Interviewer: The target is a DUF2922 domain-containing protein from the Terrabacteria group: MAKVLQLQFATQLDKTATLSIENPKEPIDPLVVKQAMTAIIQSNVFNSTSGALTGIKGAHVIDRSVTPIPIN

The starting minibinder is: MNEYLIRLARRLKKAVKKAFKSGDKKAKQEIFYLMAQMALTYYSSKIQKEIIKLFKKATKGELSKKEIIKEIEKFEKEAQ

This is the structural model for those sequences.
Amino acid sequence: MAKVLQLQFATQLDKTATLSIENPKEPIDPLVVKQAMTAIIQSNVFNSTSGALTGIKGAHVIDRSVTPIPIN
Amino acid sequence: MNEYLIRLARRLKKAVKKAFKSGDKKAKQEIFYLMAQMALTYYSSKIQKEIIKLFKKATKGELSKKEIIKEIEKFEKEAQ
């Protein structure tokens, strides 16, 4: 079971770009998340088809579980 | 988890060397992606904050290649 932290950014064309972080440290510190996202924007090295990253839209965790079905 | 962090640190060092050698944009993207990955997955809150500080200085161009690599090696050693 793995958790994924999705970082959501605004782009120049007013779309959403997402960067996924595997195995985020728990508990997730929102200040560290915000600081990392700000540094990503300031790096100015990420371009999407919708342009450069311009702002933070949000972040959320996807927590997936797998329940095997006994078919054997 | 420690093996994952060690692998990230090694990949990050490779990307840093490549970016300083050629100026390749993909290598620069990988540097900042891997710094974000390490900062948000590292198990020590103290080291998370140190990685964020490194990340911010790197985005401002305040660090030489040697300084960046030295800090990454410190994080790699701590993960072992």

Designer: Every structure and binding outcome here comes from computation, not from experiment.

Interviewer: The first round is L40F+I52R. Binder Leu40 rests against target Ile21, Val32, Val33 and Ala36, and binder Ile52 against target Val32, Gln35 and Ala36. What would you expect?

Designer: Expect much weaker binding, so the starting design remains our template. Phe40 also reaches target Leu5 and Pro24, but Arg52 keeps only Val32, and other binder residues lose contacts with target Asn23 and Lys25. Either extra bulk or a charge on this nonpolar surface could be responsible.

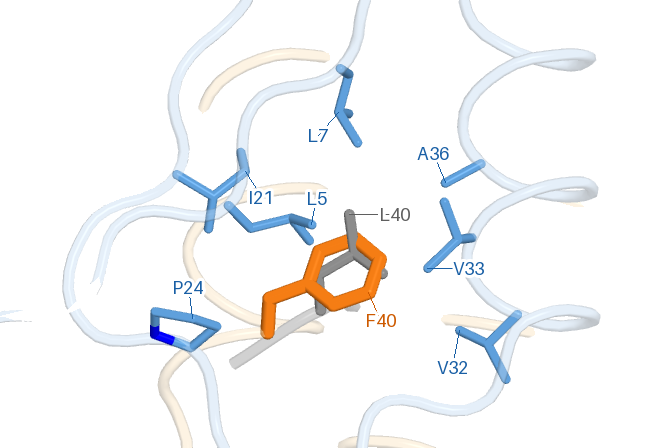
L40F beside target Ile21, Val32, Val33 and Ala36, with the old side chain gray, the new one orange and target residues blue. In every panel, a dashed line is a polar contact in that particular model; the text follows the consensus of the predictions, so the two can differ.

Interviewer: In Y33L+Y43L, binder Tyr33 grazes target Leu19, Ser20 and Phe46, while Tyr43 grazes target Lys25. Is the binder predicted to attach better?

Designer: No, less well. Leu33 only brushes Phe46, Leu43 stays marginal, and binder Ser45 loses its hydrogen bond to target Lys25. Such light contacts don't clearly explain the decline.

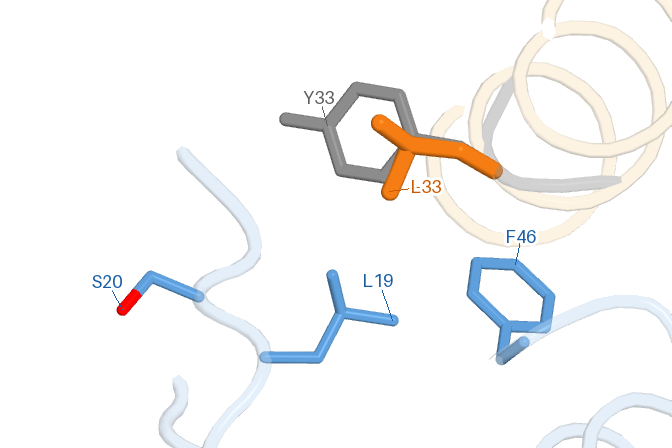
Y33L with target Leu19, Ser20 and Phe46.

Interviewer: L40Y+Y43K+T59S changes binder Leu40 and Tyr43 again, plus Thr59, which lies against target Ala39 and Ser43. Is it tolerated without loss of predicted affinity?

Designer: No, the predicted loss is large, and no reliable bound arrangement emerges. Tyrosine may be too big and polar for leucine's site, though any of the edits could contribute.

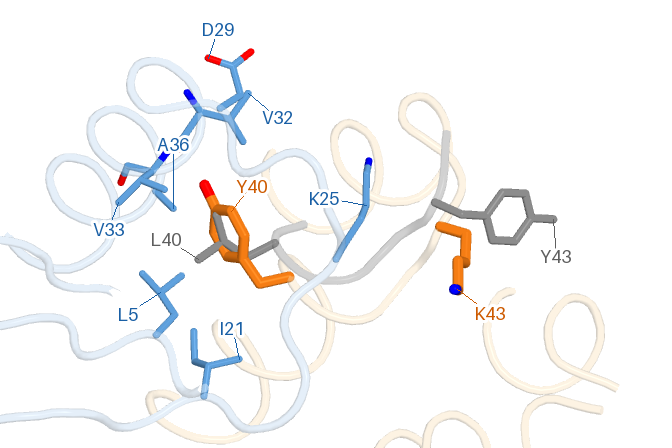
L40Y and Y43K with target Ile21, Lys25, Val32 and Val33.

Interviewer: What would you expect from L40A alone, shortening the leucine that meets target Ile21, Val32, Val33 and Ala36?

Designer: Expect far weaker binding. The binder adopts a different pose, with Ala40 against target Leu19 and Ile21. Leucine probably anchors it by bridging the target's strand and helix, a gap too wide for a methyl group.

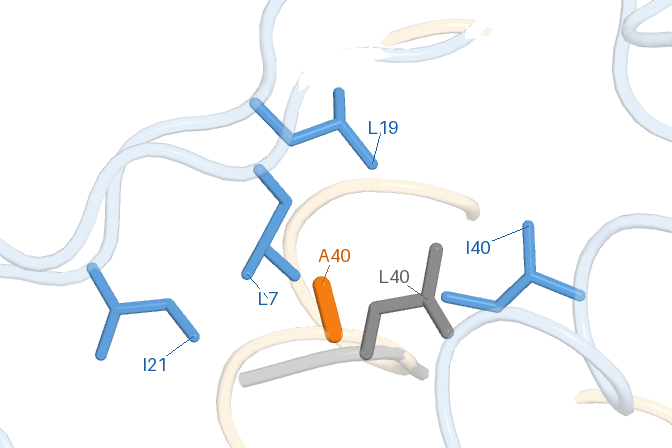
L40A, with the old binder laid onto the new pose, beside target Leu7, Leu19, Ile21 and Ile40.

Interviewer: Binder Lys56, in helix 3, leans on target Gln35. Does K56E improve predicted attachment?

Designer: No, it is about as before, and the template stays. Glu56 just brushes target Ala39. Since reversing the charge matters so little, the lysine probably contributes little.

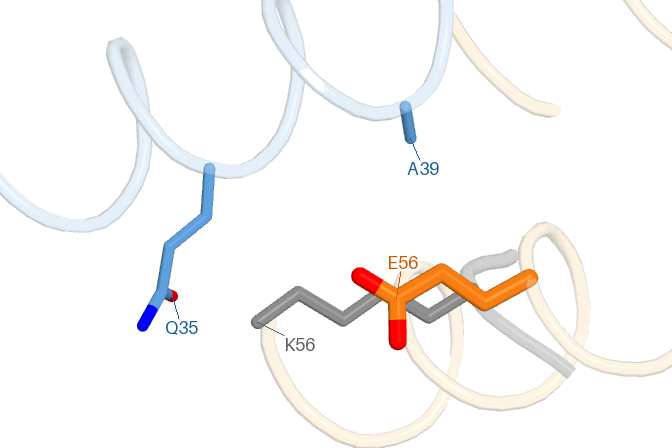
K56E with target Gln35 and Ala39.

Interviewer: In K25R+Y42A, the binder's own Lys25 touches target Val45, and its loop residue Tyr42 skims the target's Lys25. Is the pair tolerated?

Designer: Yes, and predicted affinity even improves, making this the template. Arg25 lightly touches target Asn44, Val45 and Asn47, and Ala42 stays peripheral. Binder Gln48 gains contact with target Val32, while binder Ser45 loses its hydrogen bond. Nothing here shows which edit helps.

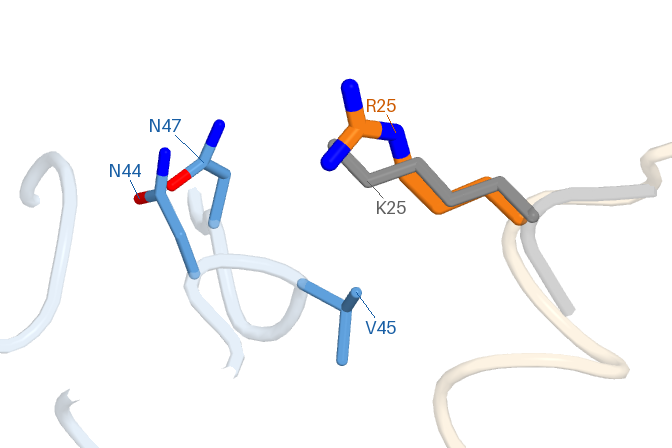
K25R with target Asn44, Val45 and Asn47.

Interviewer: What would you expect from K28E+F55Y? Binder Lys28 meets target Val45, and Phe55 covers target Ala36, Ala39 and Ile40.

Designer: Expect weaker binding, likely. Glu28 scarcely reaches Val45, and Tyr55 trades Ala36 for target Ser43. Despite gains at target Leu19 and Ser20, binder Ile52 and Lys56 lose contacts along the target helix. The added hydroxyl may suit that nonpolar patch poorly.

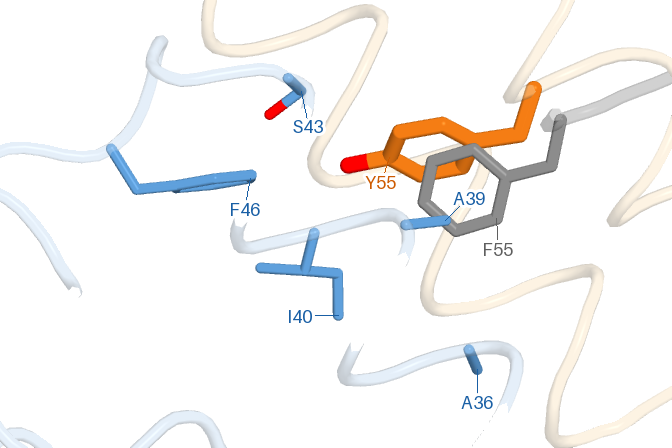
F55Y with target Ala36, Ala39, Ile40 and Ser43.

Interviewer: Binder Tyr33 now hydrogen-bonds to the backbone of target Ser20 and touches Phe46, while binder Lys56 meets target Gln35. Is attachment predicted to improve with Y33F+K56Q?

Designer: No, it is much the same, so neither edit is kept. Phe33 retains Phe46, and Gln56 grazes Gln35. The tyrosine's hydrogen bond appears dispensable.

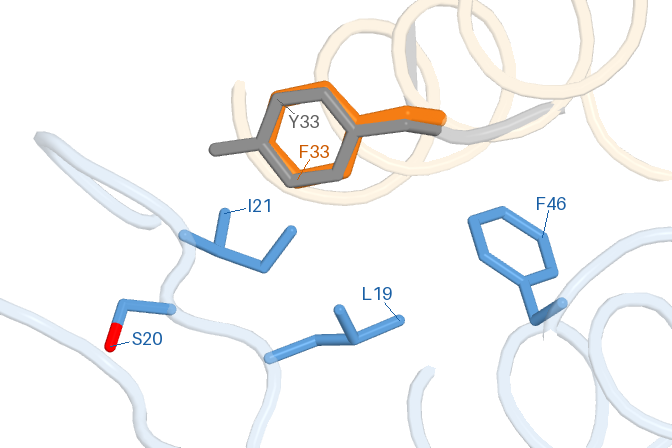
Y33F with target Ser20 and Phe46.

Interviewer: Take Q29F+F32L+T41L. Binder Gln29 and Thr41 hydrogen-bond to the target backbone at Val45 and Asn23 respectively, and binder Phe32 sits against target Ser43, Val45 and Phe46. Does predicted affinity survive?

Designer: No, it falls sharply, and the binder cannot be placed with confidence. Losing polar side chains and an aromatic ring together may be too much, but their effects can't be separated.

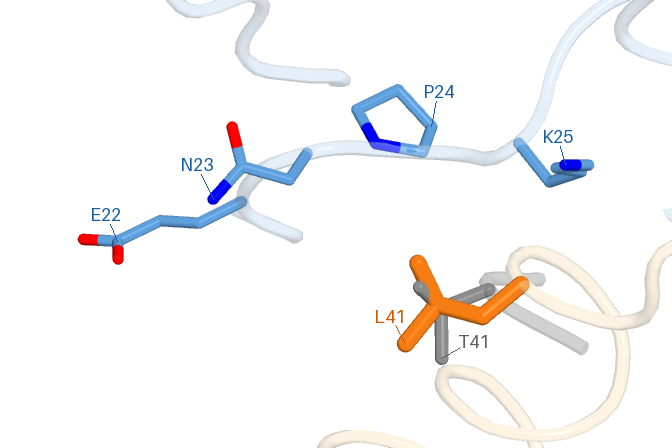
T41L with target Glu22, Asn23, Pro24 and Lys25.

Interviewer: What would you expect from F32W alone, enlarging the ring on target Ser43, Val45 and Phe46?

Designer: Expect binding to weaken. Trp32 keeps those partners, but binder Tyr33 loses target Phe46, and binder Phe55 loses target Ile40. The larger ring probably disturbs its neighbours' packing.

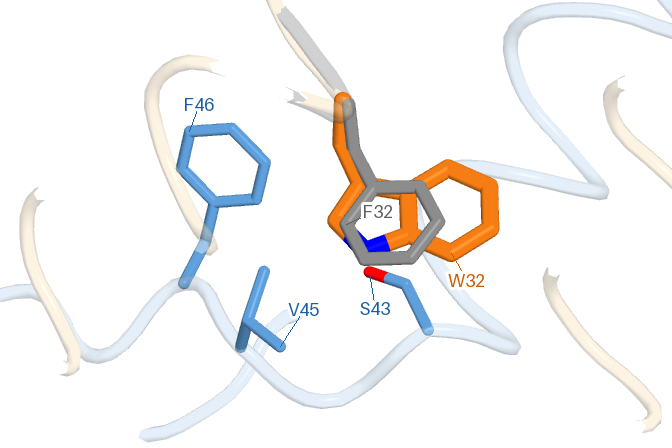
F32W with target Ser43, Val45 and Phe46.

Interviewer: T41S changes the binder threonine that bonds to target Asn23's backbone. Does the binder attach better?

Designer: Yes, it is predicted to, and this becomes the template. Ser41 only skims target Glu22 through Lys25, without that bond. The contacts don't explain the gain, though dropping a methyl group might ease the fit against this loop.

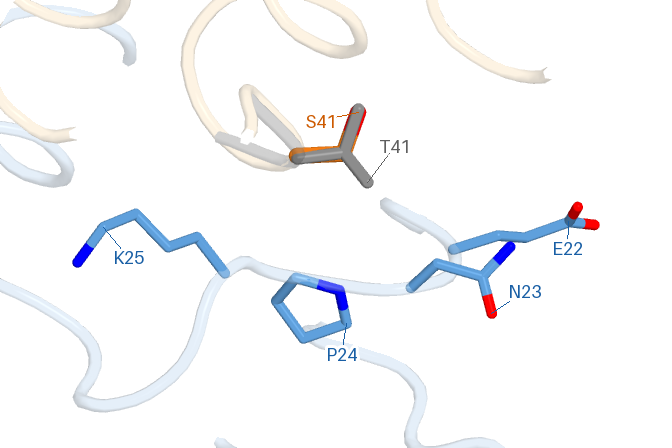
T41S with target Glu22, Asn23, Pro24 and Lys25.

Interviewer: In Y33Q+Q37M+L40A, binder Tyr33 and Gln37 bond to the target backbone at Ser20 and Glu22, and Leu40 fills its nonpolar site. Is that tolerated?

Designer: No, predicted affinity drops steeply, with no dependable pose. L40A is already very damaging alone and could account for this. Methionine also cannot reproduce glutamine's hydrogen bonding.

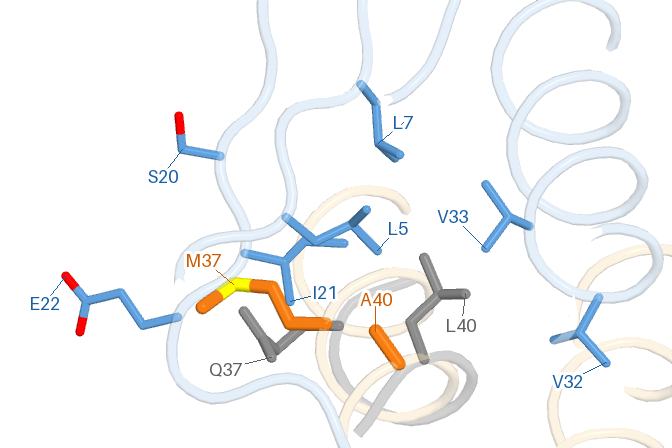
L40A and Q37M with target Ile21, Glu22, Val32 and Val33.

Interviewer: What would you expect from K28R+Q48E+F55Y? Binder Lys28 touches target Val45, Gln48 meets target Lys25 and Val32, and Phe55 covers target Ala36, Ala39 and Ile40.

Designer: Expect much weaker binding. Arg28 keeps Val45, Tyr55 hydrogen-bonds to the target helix backbone, and Glu48 forms a salt bridge with target Lys25. However, Glu48 also approaches the negative target Asp29, and binder Ala36, Leu40 and Ile52 lose some packing. Repulsion and poorer fit plausibly outweigh the new bonds.

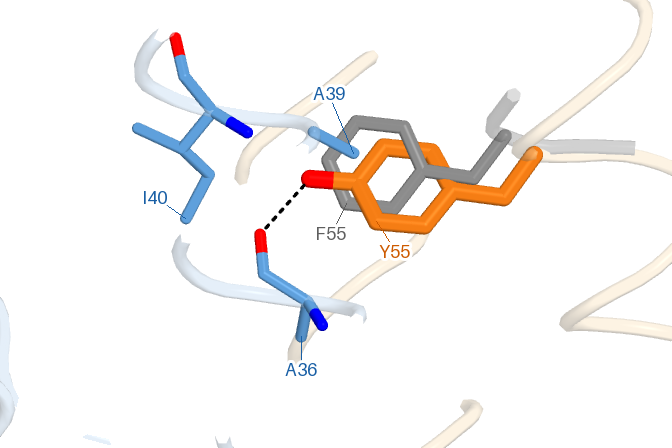
F55Y with target Ala36, Ala39 and Ile40.

Interviewer: K28H+F32M replaces binder Lys28 and Phe32, which both touch target Val45. Is predicted attachment better?

Designer: No, it is worse, although both replacements keep the same partners. Flexible methionine may fit less snugly than a flat ring, but the histidine could also matter.

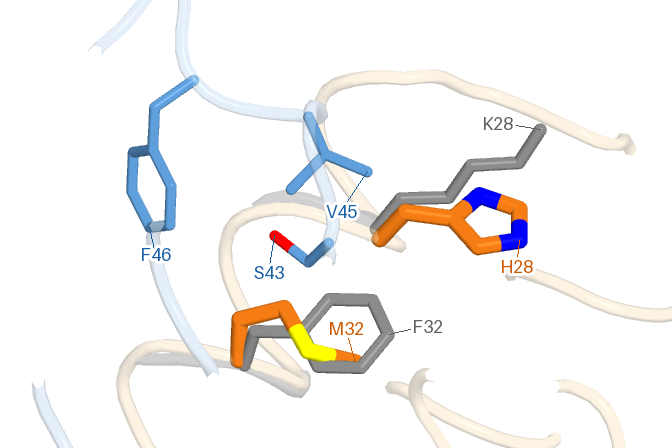
F32M and K28H with target Ser43, Val45 and Phe46.

Interviewer: Binder Asp24 sits in a loop without lasting target contact. Is D24T tolerated?

Designer: Yes, with predicted affinity about unchanged, and the template stays. Thr24 makes no stable contact either, which probably explains it.

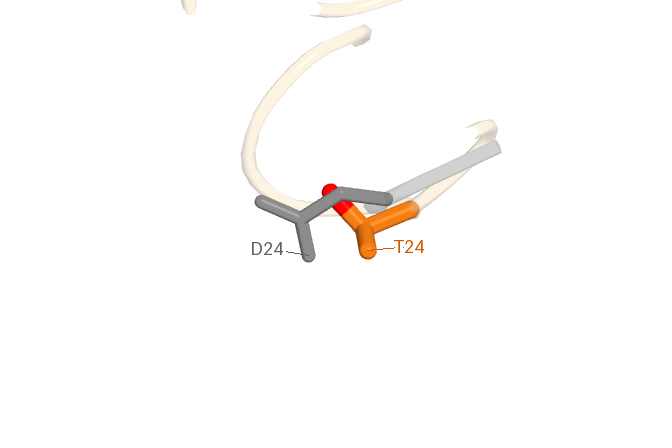
D24T, with no target residue close enough to draw.

Interviewer: In R25K+Q29R+T59V, binder Arg25 and Gln29 both bond to target Val45's backbone, and Thr59 meets target Ala39 and Ser43. What would you expect?

Designer: Expect stronger binding, probably, and this becomes the template. The restored binder Lys25 touches Val45 and hydrogen-bonds to target Asn47. Arg29 preserves the backbone bond and packing against target Val45 and Phe46, while Val59 meets target Gln42 and Ser43. No single edit can take the credit.

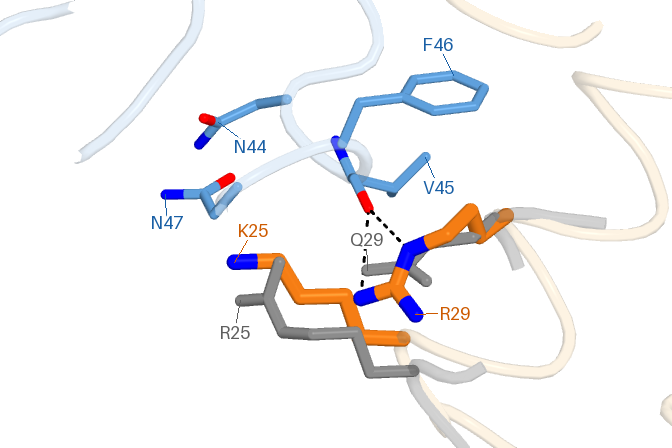
Q29R and R25K with target Asn44, Val45, Phe46 and Asn47.

Interviewer: Does Y33F+M35F+K46E improve predicted attachment? Binder Tyr33 contacts target Ser20 and Phe46, while binder Met35 and Lys46 have no regular partners.

Designer: No, it is about as before, so the template holds. Phe33 again keeps target Phe46, suggesting the ring is enough, and the other replacements stay off the interface.

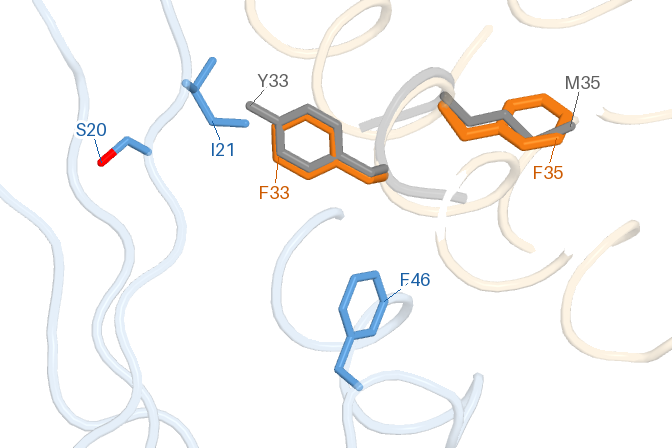
Y33F and M35F with target Ser20, Ile21 and Phe46.

Interviewer: In binder helix 1, Tyr4 touches target Asn23, and Leu8 has no consistent target contact. Is Y4F+L8T tolerated?

Designer: Yes, computed affinity is about level, though the edits aren't carried forward. Phe4 touches target Glu22 and Asn23, and Thr8 gains no partner. This hydroxyl also seems unnecessary.

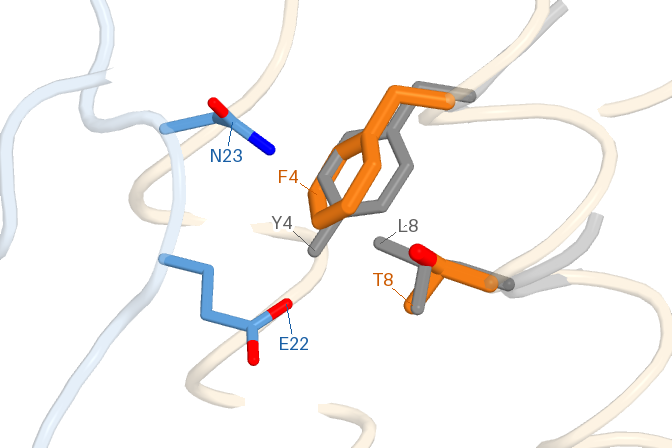
Y4F and L8T with target Glu22 and Asn23.

Interviewer: What would you expect from K28F+S44Q? Binder Lys28 now only brushes target Val45, as binder Ser44 does target Lys25.

Designer: Expect roughly unchanged binding, leaving the template in place. Both replacements make the same faint contacts, probably because they lie at the rim.

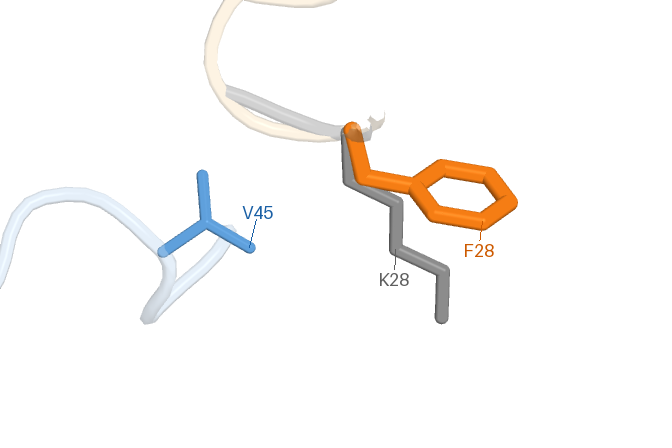
K28F with target Val45.

Interviewer: Which design is best overall?

Designer: The template carrying Q29R+T41S+Y42A+T59V, with position 25 back to lysine. It has a confidently modelled interface and is predicted to bind far better than the start: MNEYLIRLARRLKKAVKKAFKSGDKKAKREIFYLMAQMALSAYSSKIQKEIIKLFKKAVKGELSKKEIIKEIEKFEKEAQ

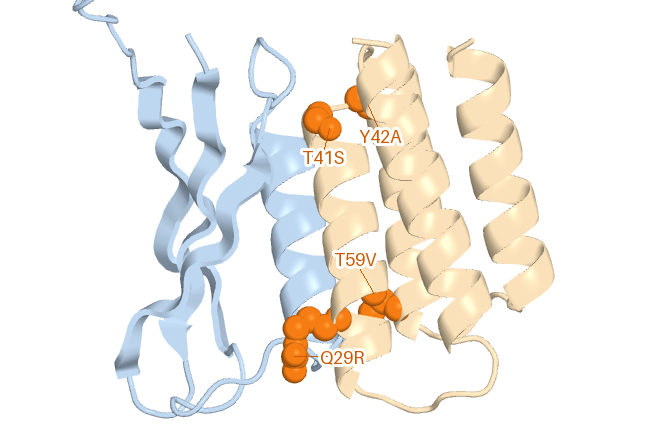
The final complex, with the target pale blue, the binder pale orange and side chains that differ from the start as orange spheres.

Interviewer: What does this target want from a binder?

Designer: The predictions favor closely fitted nonpolar side chains on binder helices 2 and 3. Leu40 belongs among target Leu5, Ile21, Val32, Val33 and Ala36, and Phe32 against target Ser43, Val45 and Phe46. Shrinking the first or enlarging the second is harmful by itself. Binder Ile52 and Phe55 suit the target helix, although that evidence comes from combined edits.

Around this core, the favored design hydrogen-bonds from binder Lys25 to target Asn47, and from binder Arg29 and Gln37 to the target backbone. Serine is preferred to threonine at binder position 41, while Ala42 and Val59 have support only in combination. Binder position 33 accepts tyrosine or phenylalanine, and positions 24 and 56 appear forgiving.

The predictions argue against bulky rings at binder position 40, a charge at 52, a hydroxyl at 55 and an acid at 48 near target Asp29, though none is tried alone. They favor preserving the core's packing over adding polar bonds at its expense.